User: How can a small helical binder grip a site that mixes exposed hydrophobic side chains, charges of both signs and a glycine-rich loop?

The target is a DUF4440 domain-containing protein from Streptomyces: MTDRTSAISAAIRAELRLLDRAVRSSPALLAELLHPDFREFGSSGREWDRASVIAMLTEQGGASAPPPITTSKMRGVRLAPDVVQLTYDSDSNGRRAHRSSLWRLTDGRWLLFFHQGTLFD

The starting minibinder, 64 residues long, is: QRRRMTSLEELREFNRRERERREEFRRRKEALRRRGDPQLAAVIAEEAAQEARDQEFFYKNFGD

A model of the two together, with the target as the first chain:
């Protein structure tokens, strides 16, 4: 019981790292945080895996910086000794989504195993 | 075309076309600047409108 908060805090920090602009522009840093079997159902309805989500995040065209992403209502639940679920809302330039993430402890590291976003008004 | 493109293939096609549009605007602006052509302002406005459309398309279709 004593380390439940520690695992949740670690997963929240890792989630926030994935939202950081420098991390999102780095294939290497993204690969450090994504589980080999990572899957996502994106808020656009598209499916992504580890390789394609890295491409989606890092292969954007244009010179303009992407809009910042803010989060609210961040909550974590430790579903198992090696599984944390996070839920939160995101807002990027007025596009808002409910988000759910599953983090798995894998070889001593918390890696993102699954992410889903659902747009809302 | 019968085969459905994957999300990654669609993303890369969009990015390729967006890059080509940017390069074309760059060349057009350079030529107009070199000769002092008054149409430069119109091309700059056209470029800004296209960039806004490209950004909106990207976030609607790939912004996850």
């Amino acid at each position: 019981m004593t380390d439940r908060t520690s695992a949740i805090s670690a997963a929240i920090r890792a989630e926030l790292r994935l939202l950081d602009r420098a991390v999102r522009s780095s294939p290497a840093l993204l690969a450090e945080l994504l589980h080999p079997d990572f899957r996502e159902f994106g808020s656009s309805g598209r499916e992504w895996d580890r390789a394609s989500v890295i491409a989606m995040l890092t292969e954007q065209g244009g010179a303009s910086a992407p809009p910042p992403i803010t989060t609210s209502k961040m909550r974590g639940v430790r579903l198992a000794p090696d599984v944390v679920q996070l839920t939160y809302d995101s807002d990027s330039n007025g596009r808002r989504a409910h988000r759910s993430s599953l983090w798995r402890l894998t070889d001593g590291r918390w890696l993102l195993f699954f992410h889903q976003g659902t747009l809302f008004d | 075309q019968r085969r459905r493109m994957t999300s990654l293939e669609e993303l890369r096609e969009f990015n390729r076309r967006e890059r080509e549009r940017r390069e074309e605007f760059r060349r057009r602006k350079e030529a107009l600047r070199r000769r002092g052509d008054p149409q430069l302002a119109a091309v700059i406005a056209e470029e800004a409108a296209q960039e806004a459309r490209d950004q909106e398309f990207f976030y609607k279709n790939f912004g996850d």

Model: It has to cover the nonpolar surface while giving nearby polar groups partners. All structures and outcomes here are computed, and none has been tested experimentally. Each step edits the reference, meaning the best binder so far, and is compared with it.

User: Does L8V with R22P compromise recognition of the target?

Model: Yes, predicted recognition is severely compromised. In the first helix, L8 rests against target S52 and R22 against target G62. The variant cannot be placed reliably. Proline breaks helices and valine suits them poorly, so either edit could be responsible.

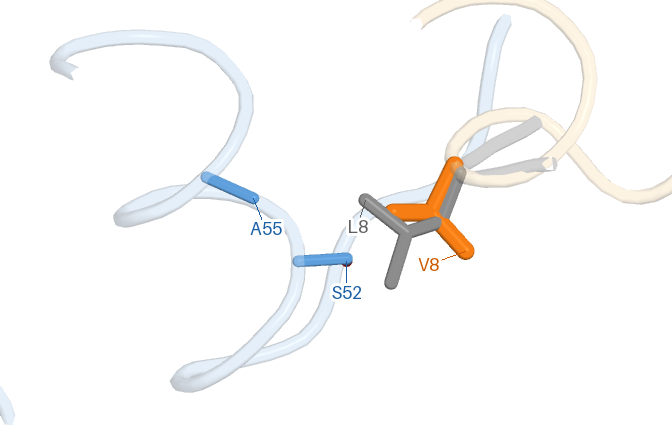
L8V beside target S52 and A55, with the old side chain gray, the new one orange and target residues blue. These views use one predicted model apiece and draw its polar contacts as dashes; only those that persist from model to model count as bonds in the text.

User: Before I order L11M with G63T, does the pair hurt binding?

Model: No, it is predicted to be essentially neutral, so the reference stays. L11 touches target M56, while methionine also reaches target A55 and E59. In the binder's tail, T63 turns a marginal contact into a backbone hydrogen bond to target R95. Binder F62 loses target W48, perhaps offsetting these gains.

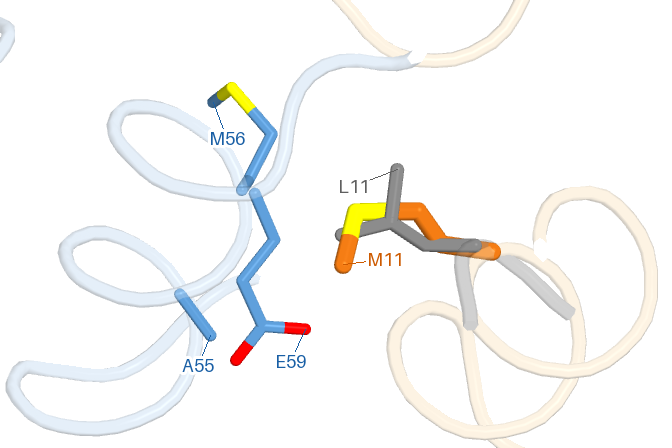
L11M with target A55, M56 and E59.

User: Pick the word for binding with E10D and N61D: stronger or weaker?

Model: Much weaker, in the prediction. Target R46 ordinarily forms a salt bridge with binder E10 and a hydrogen bond with binder N61's backbone. No dependable arrangement emerges for the variant. The shorter D10 may not reach the arginine, though its effect is not isolated.

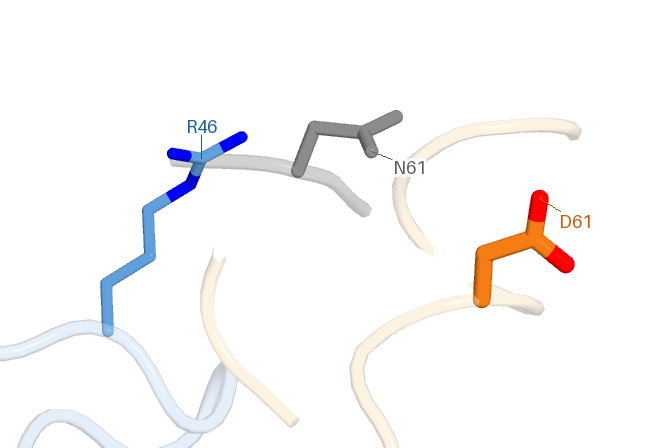
N61D near target R46, with the variant laid onto the reference's pose.

User: Does L8R compromise recognition?

Model: Yes, modelled recognition suffers. Leucine lies against target S52, and with arginine the binder's placement becomes uncertain. A long, charged side chain probably fits this spot poorly.

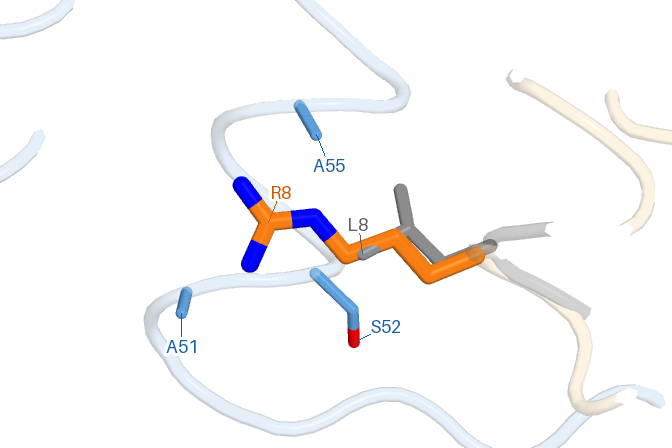
L8R with target A51, S52 and A55.

User: Before L11I goes on the order sheet, does it hurt binding?

Model: Yes, predicted binding suffers greatly. L11 sits against target M56, whereas the isoleucine variant has no trustworthy docking position. The two are equally large and both hydrophobic, which suggests that branching next to the backbone disturbs the packing or the helix.

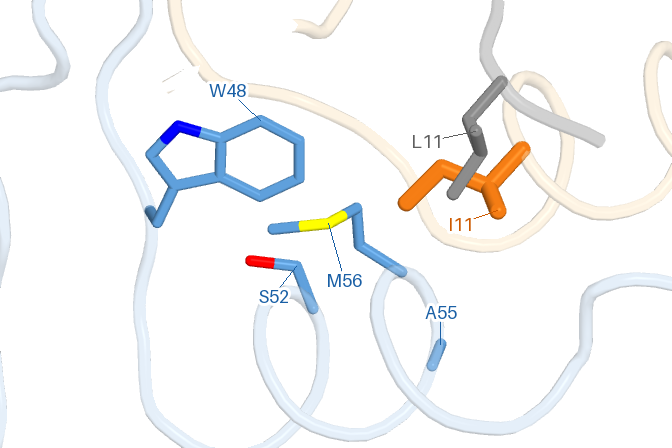
L11I amid target W48, S52, A55 and M56.

User: Is binding stronger or weaker with R12Y and F62I?

Model: Far weaker, as computed. R12 forms a salt bridge with target E59, and F62, ending the second helix, covers target R46 and W48. The new contacts cannot be read with confidence. Losing the charge, the flat ring or both could explain the drop.

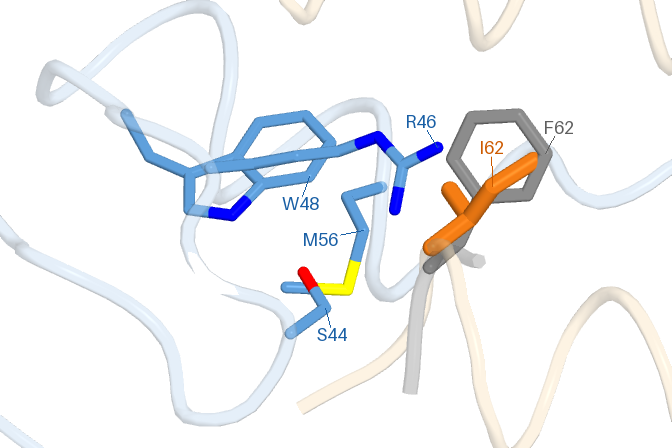
F62I with target S44, R46, W48 and M56.

User: Does Q55W compromise recognition of the target?

Model: No, predicted recognition improves, and this becomes the reference. Q55, in the second helix, only grazes target P67, while tryptophan settles against target P66. Proline rings make good partners for aromatic faces, a likely source of the gain. Binder F58 also picks up target M56, and the tail rearranges its hydrogen bonds to target S43.

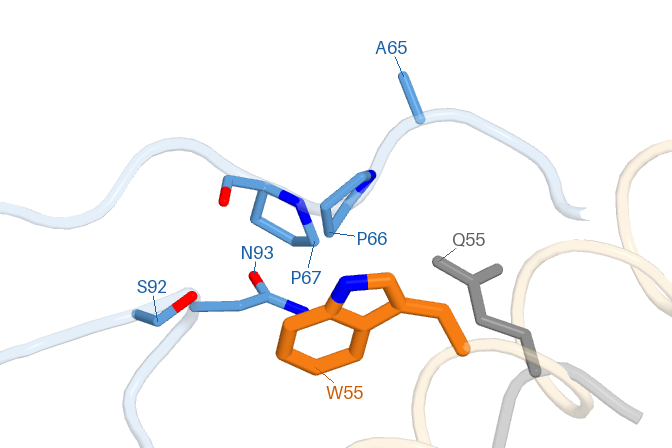
Q55W with target A65, P66, P67, S92 and N93.

User: Would ordering R12H with N61S cost me binding?

Model: Yes, binding is expected to suffer. The salt bridge from R12 to target E59 becomes a hydrogen bond from histidine, while S61 keeps the backbone bond to target R46. The lost charge pairing is the more visible explanation, but the edits are not separated.

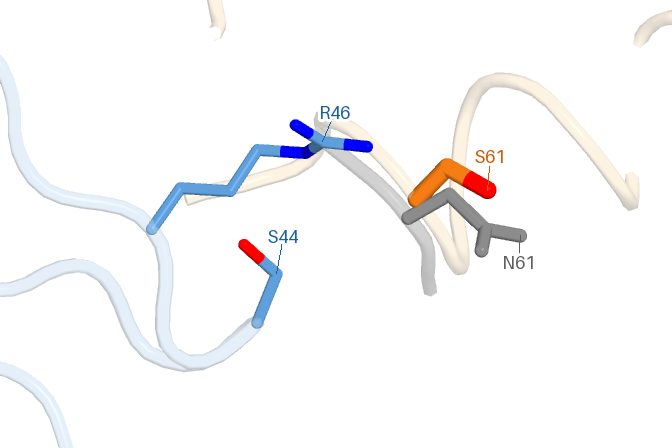
N61S beside target S44 and R46.

User: Which word fits binding with L8A and E51D, stronger or weaker?

Model: Weaker, by a wide predicted margin. In this reference L8 leans on target A55, and E51 in the second helix just brushes target S64. The variant finds no convincing fit. Alanine may leave too little nonpolar surface, although D51 could also unsettle its helix.

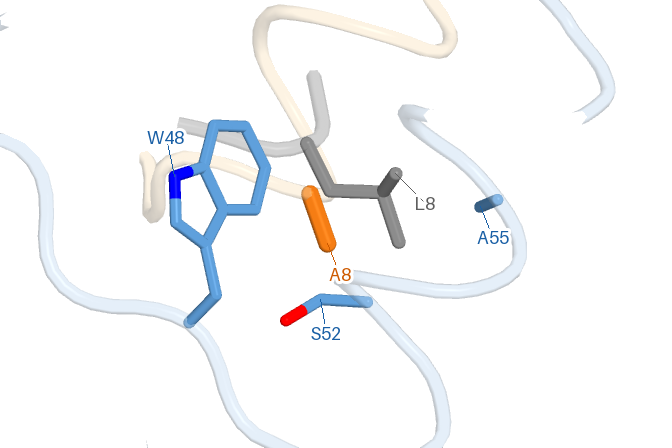
L8A with target W48, S52 and A55.

User: Is recognition compromised by R19M with G63A?

Model: Yes, it declines in the model. Binder position 19 has no lasting target contact before or after. G63 hydrogen-bonds through its backbone to target S43 and S44, whereas A63 bonds to target R95, and binder D64 loses a salt bridge to target R24. Glycine may permit a tail shape that alanine disfavors, though R19M could contribute indirectly.

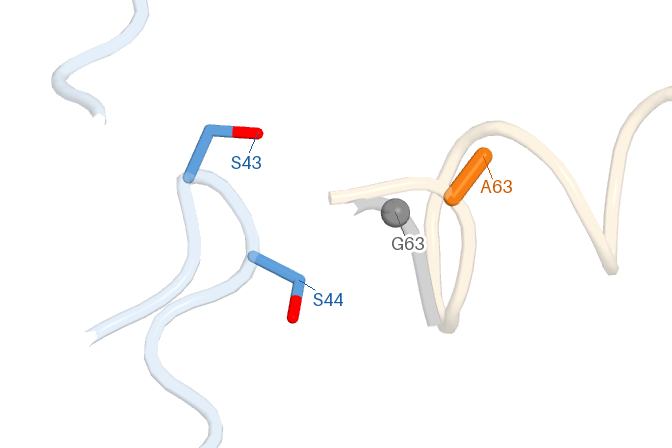
G63A beside target S43 and S44.

User: Before I order L11R with K60A, does it hurt binding?

Model: Yes, computed binding falls sharply. L11 contacts target M56, K60 scarcely meets target S44, and the variant's position is unresolved. Putting a charge against methionine is a plausible cause, without clearing K60A.

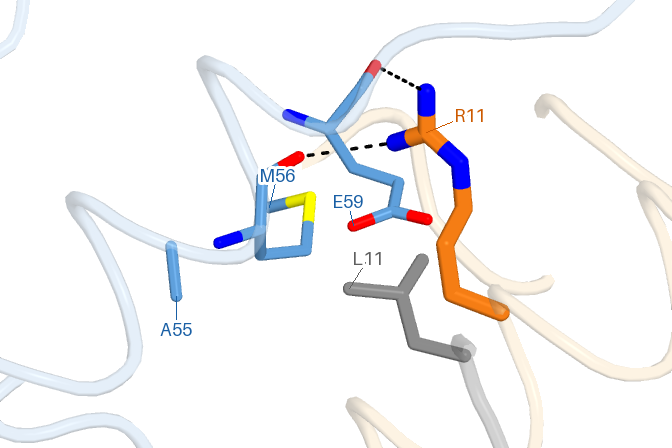
L11R with target A55, M56 and E59.

User: Stronger or weaker binding for S7N?

Model: Neither; it is predicted to be about equal, and the edit is not kept. Asparagine preserves serine's hydrogen bond to target R46 and its packing against target R46 and W48, and adds a bond to the target E47 backbone. That extra contact brings no evident benefit, perhaps because it merely replaces a bond to water.

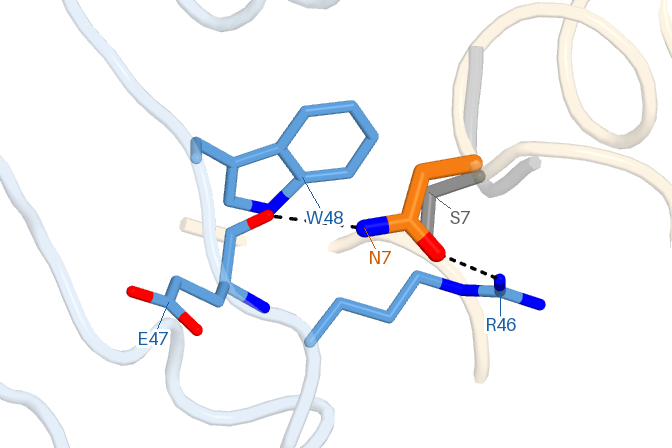
S7N with target R46, E47 and W48.

User: Do E18R and D64Q compromise recognition?

Model: No, modelled recognition improves, and both enter the reference. The terminal D64 pairs with target R24 but sits near the negative target E40. Neutral glutamine hydrogen-bonds to both and lies against target M56 and L57, plausibly relieving repulsion. In the first helix, E18 hardly reaches target G62, while arginine lies along target G61 and G62. Either edit or both may supply the gain.

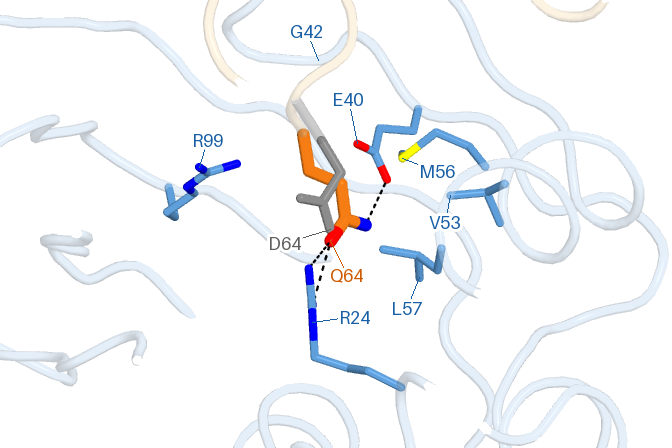
D64Q with target R24, E40, G42, V53, M56, L57 and R99.

User: If I put F58I with N61Q on the order sheet, does binding suffer?

Model: Yes, predicted binding drops. F58 spans target M56 and Q60, but isoleucine only skims the latter. Q61 retains the backbone bond to target R46. Lost ring packing seems the likelier cause, though binder N15 and R18 also lose contacts with the target's glycine-rich loop.

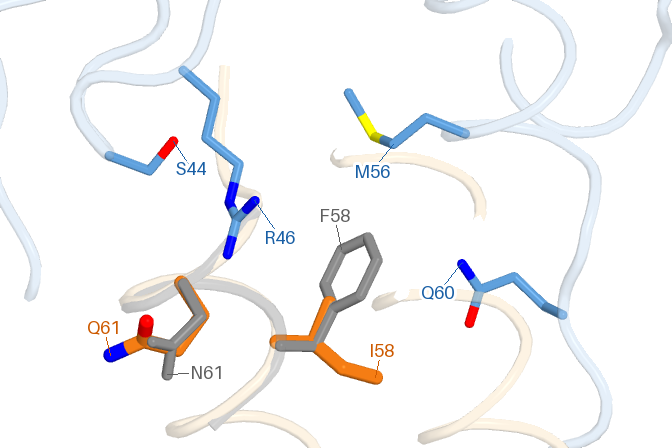
N61Q and F58I with target S44, R46, M56 and Q60.

User: Pick the word for S7N with Y59G: stronger or weaker?

Model: Stronger, by prediction, and both are carried forward. N7 again adds the bond to the target E47 backbone. Y59 gives up its packing against target P67, and glycine's backbone bonds to target R95. Binder E51 and W55 gain contacts with target S64 and G62, respectively, so removing the ring may let the second helix settle against that loop. S7N alone is neutral on an earlier reference, which points toward Y59G or the combination.

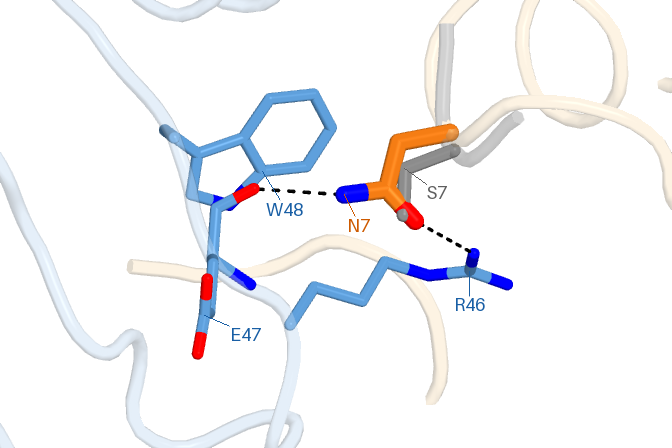
S7N beside target R46, E47 and W48.

User: Does E10I with F58I compromise recognition?

Model: Yes, the predicted loss is large. Isoleucine cannot replace E10's salt bridge to target R46, and F58I removes the ring covering target M56 and Q60. With no reliable model of this complex, their shares of the damage remain unknown.

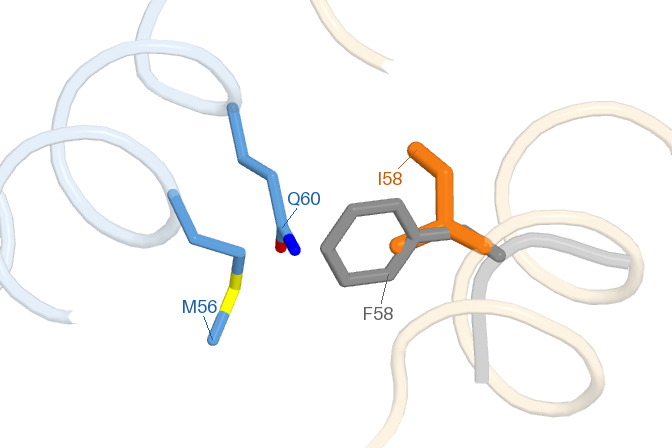
F58I with target M56 and Q60.

User: Before I order N7W with N15H, does the pair hurt binding?

Model: Yes, computed binding suffers badly. W7 abandons asparagine's hydrogen bonds to target R46 and E47 and lies against target W48, S52 and M56, while binder L8 loses target S52 and A55. H15 keeps the bond to the target E59 backbone and adds packing on target E59 and Q60. The bulky tryptophan may displace its neighbor, though N15H could share the blame.

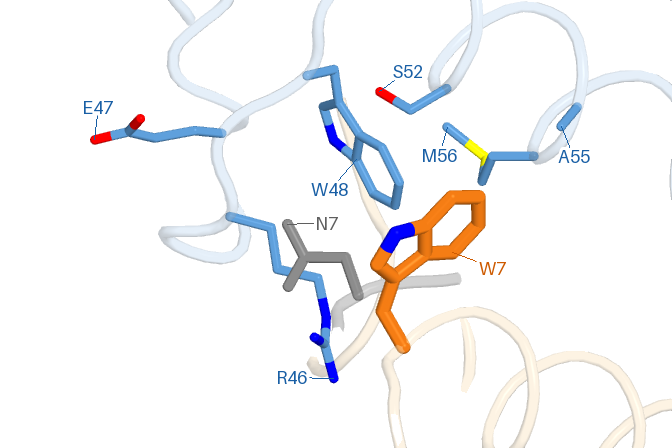
N7W with target R46, E47, W48, S52, A55 and M56.

User: Which design comes out best, and what does this target want?

Model: The best carries S7N, E18R, Q55W, Y59G and D64Q. It is predicted to bind far better than the start, with a confidently modelled interface.

Its sequence is: QRRRMTNLEELREFNRRRRERREEFRRRKEALRRRGDPQLAAVIAEEAAQEARDWEFFGKNFGQ

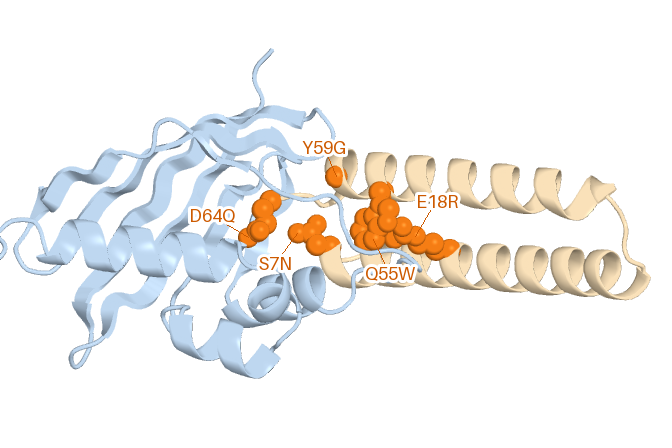
The final complex, with the target pale blue, the binder pale orange and side chains that differ from the start as orange spheres.

In the binder's first helix, the predictions favor leucines at 8 and 11 against target S52, A55 and M56, with methionine apparently tolerated at 11. Around them belong a small polar residue at 7, glutamate at 10 for target R46 and arginine at 12 for target E59. In the second helix, they favor aromatic rings: W55 on the target's prolines, F58 on target M56 and Q60, and F62 on target R46 and W48.

They also favor arginine at 18, glycines at 59 and 63, and a neutral amide at 64 between target R24 and E40, although these preferences, like several above, rest on paired edits. They argue against arginine at 8 or isoleucine at 11 and, less directly, against shrinking L8, adding a large ring at 7, putting proline in the first helix, or giving up either salt bridge or either interface phenylalanine.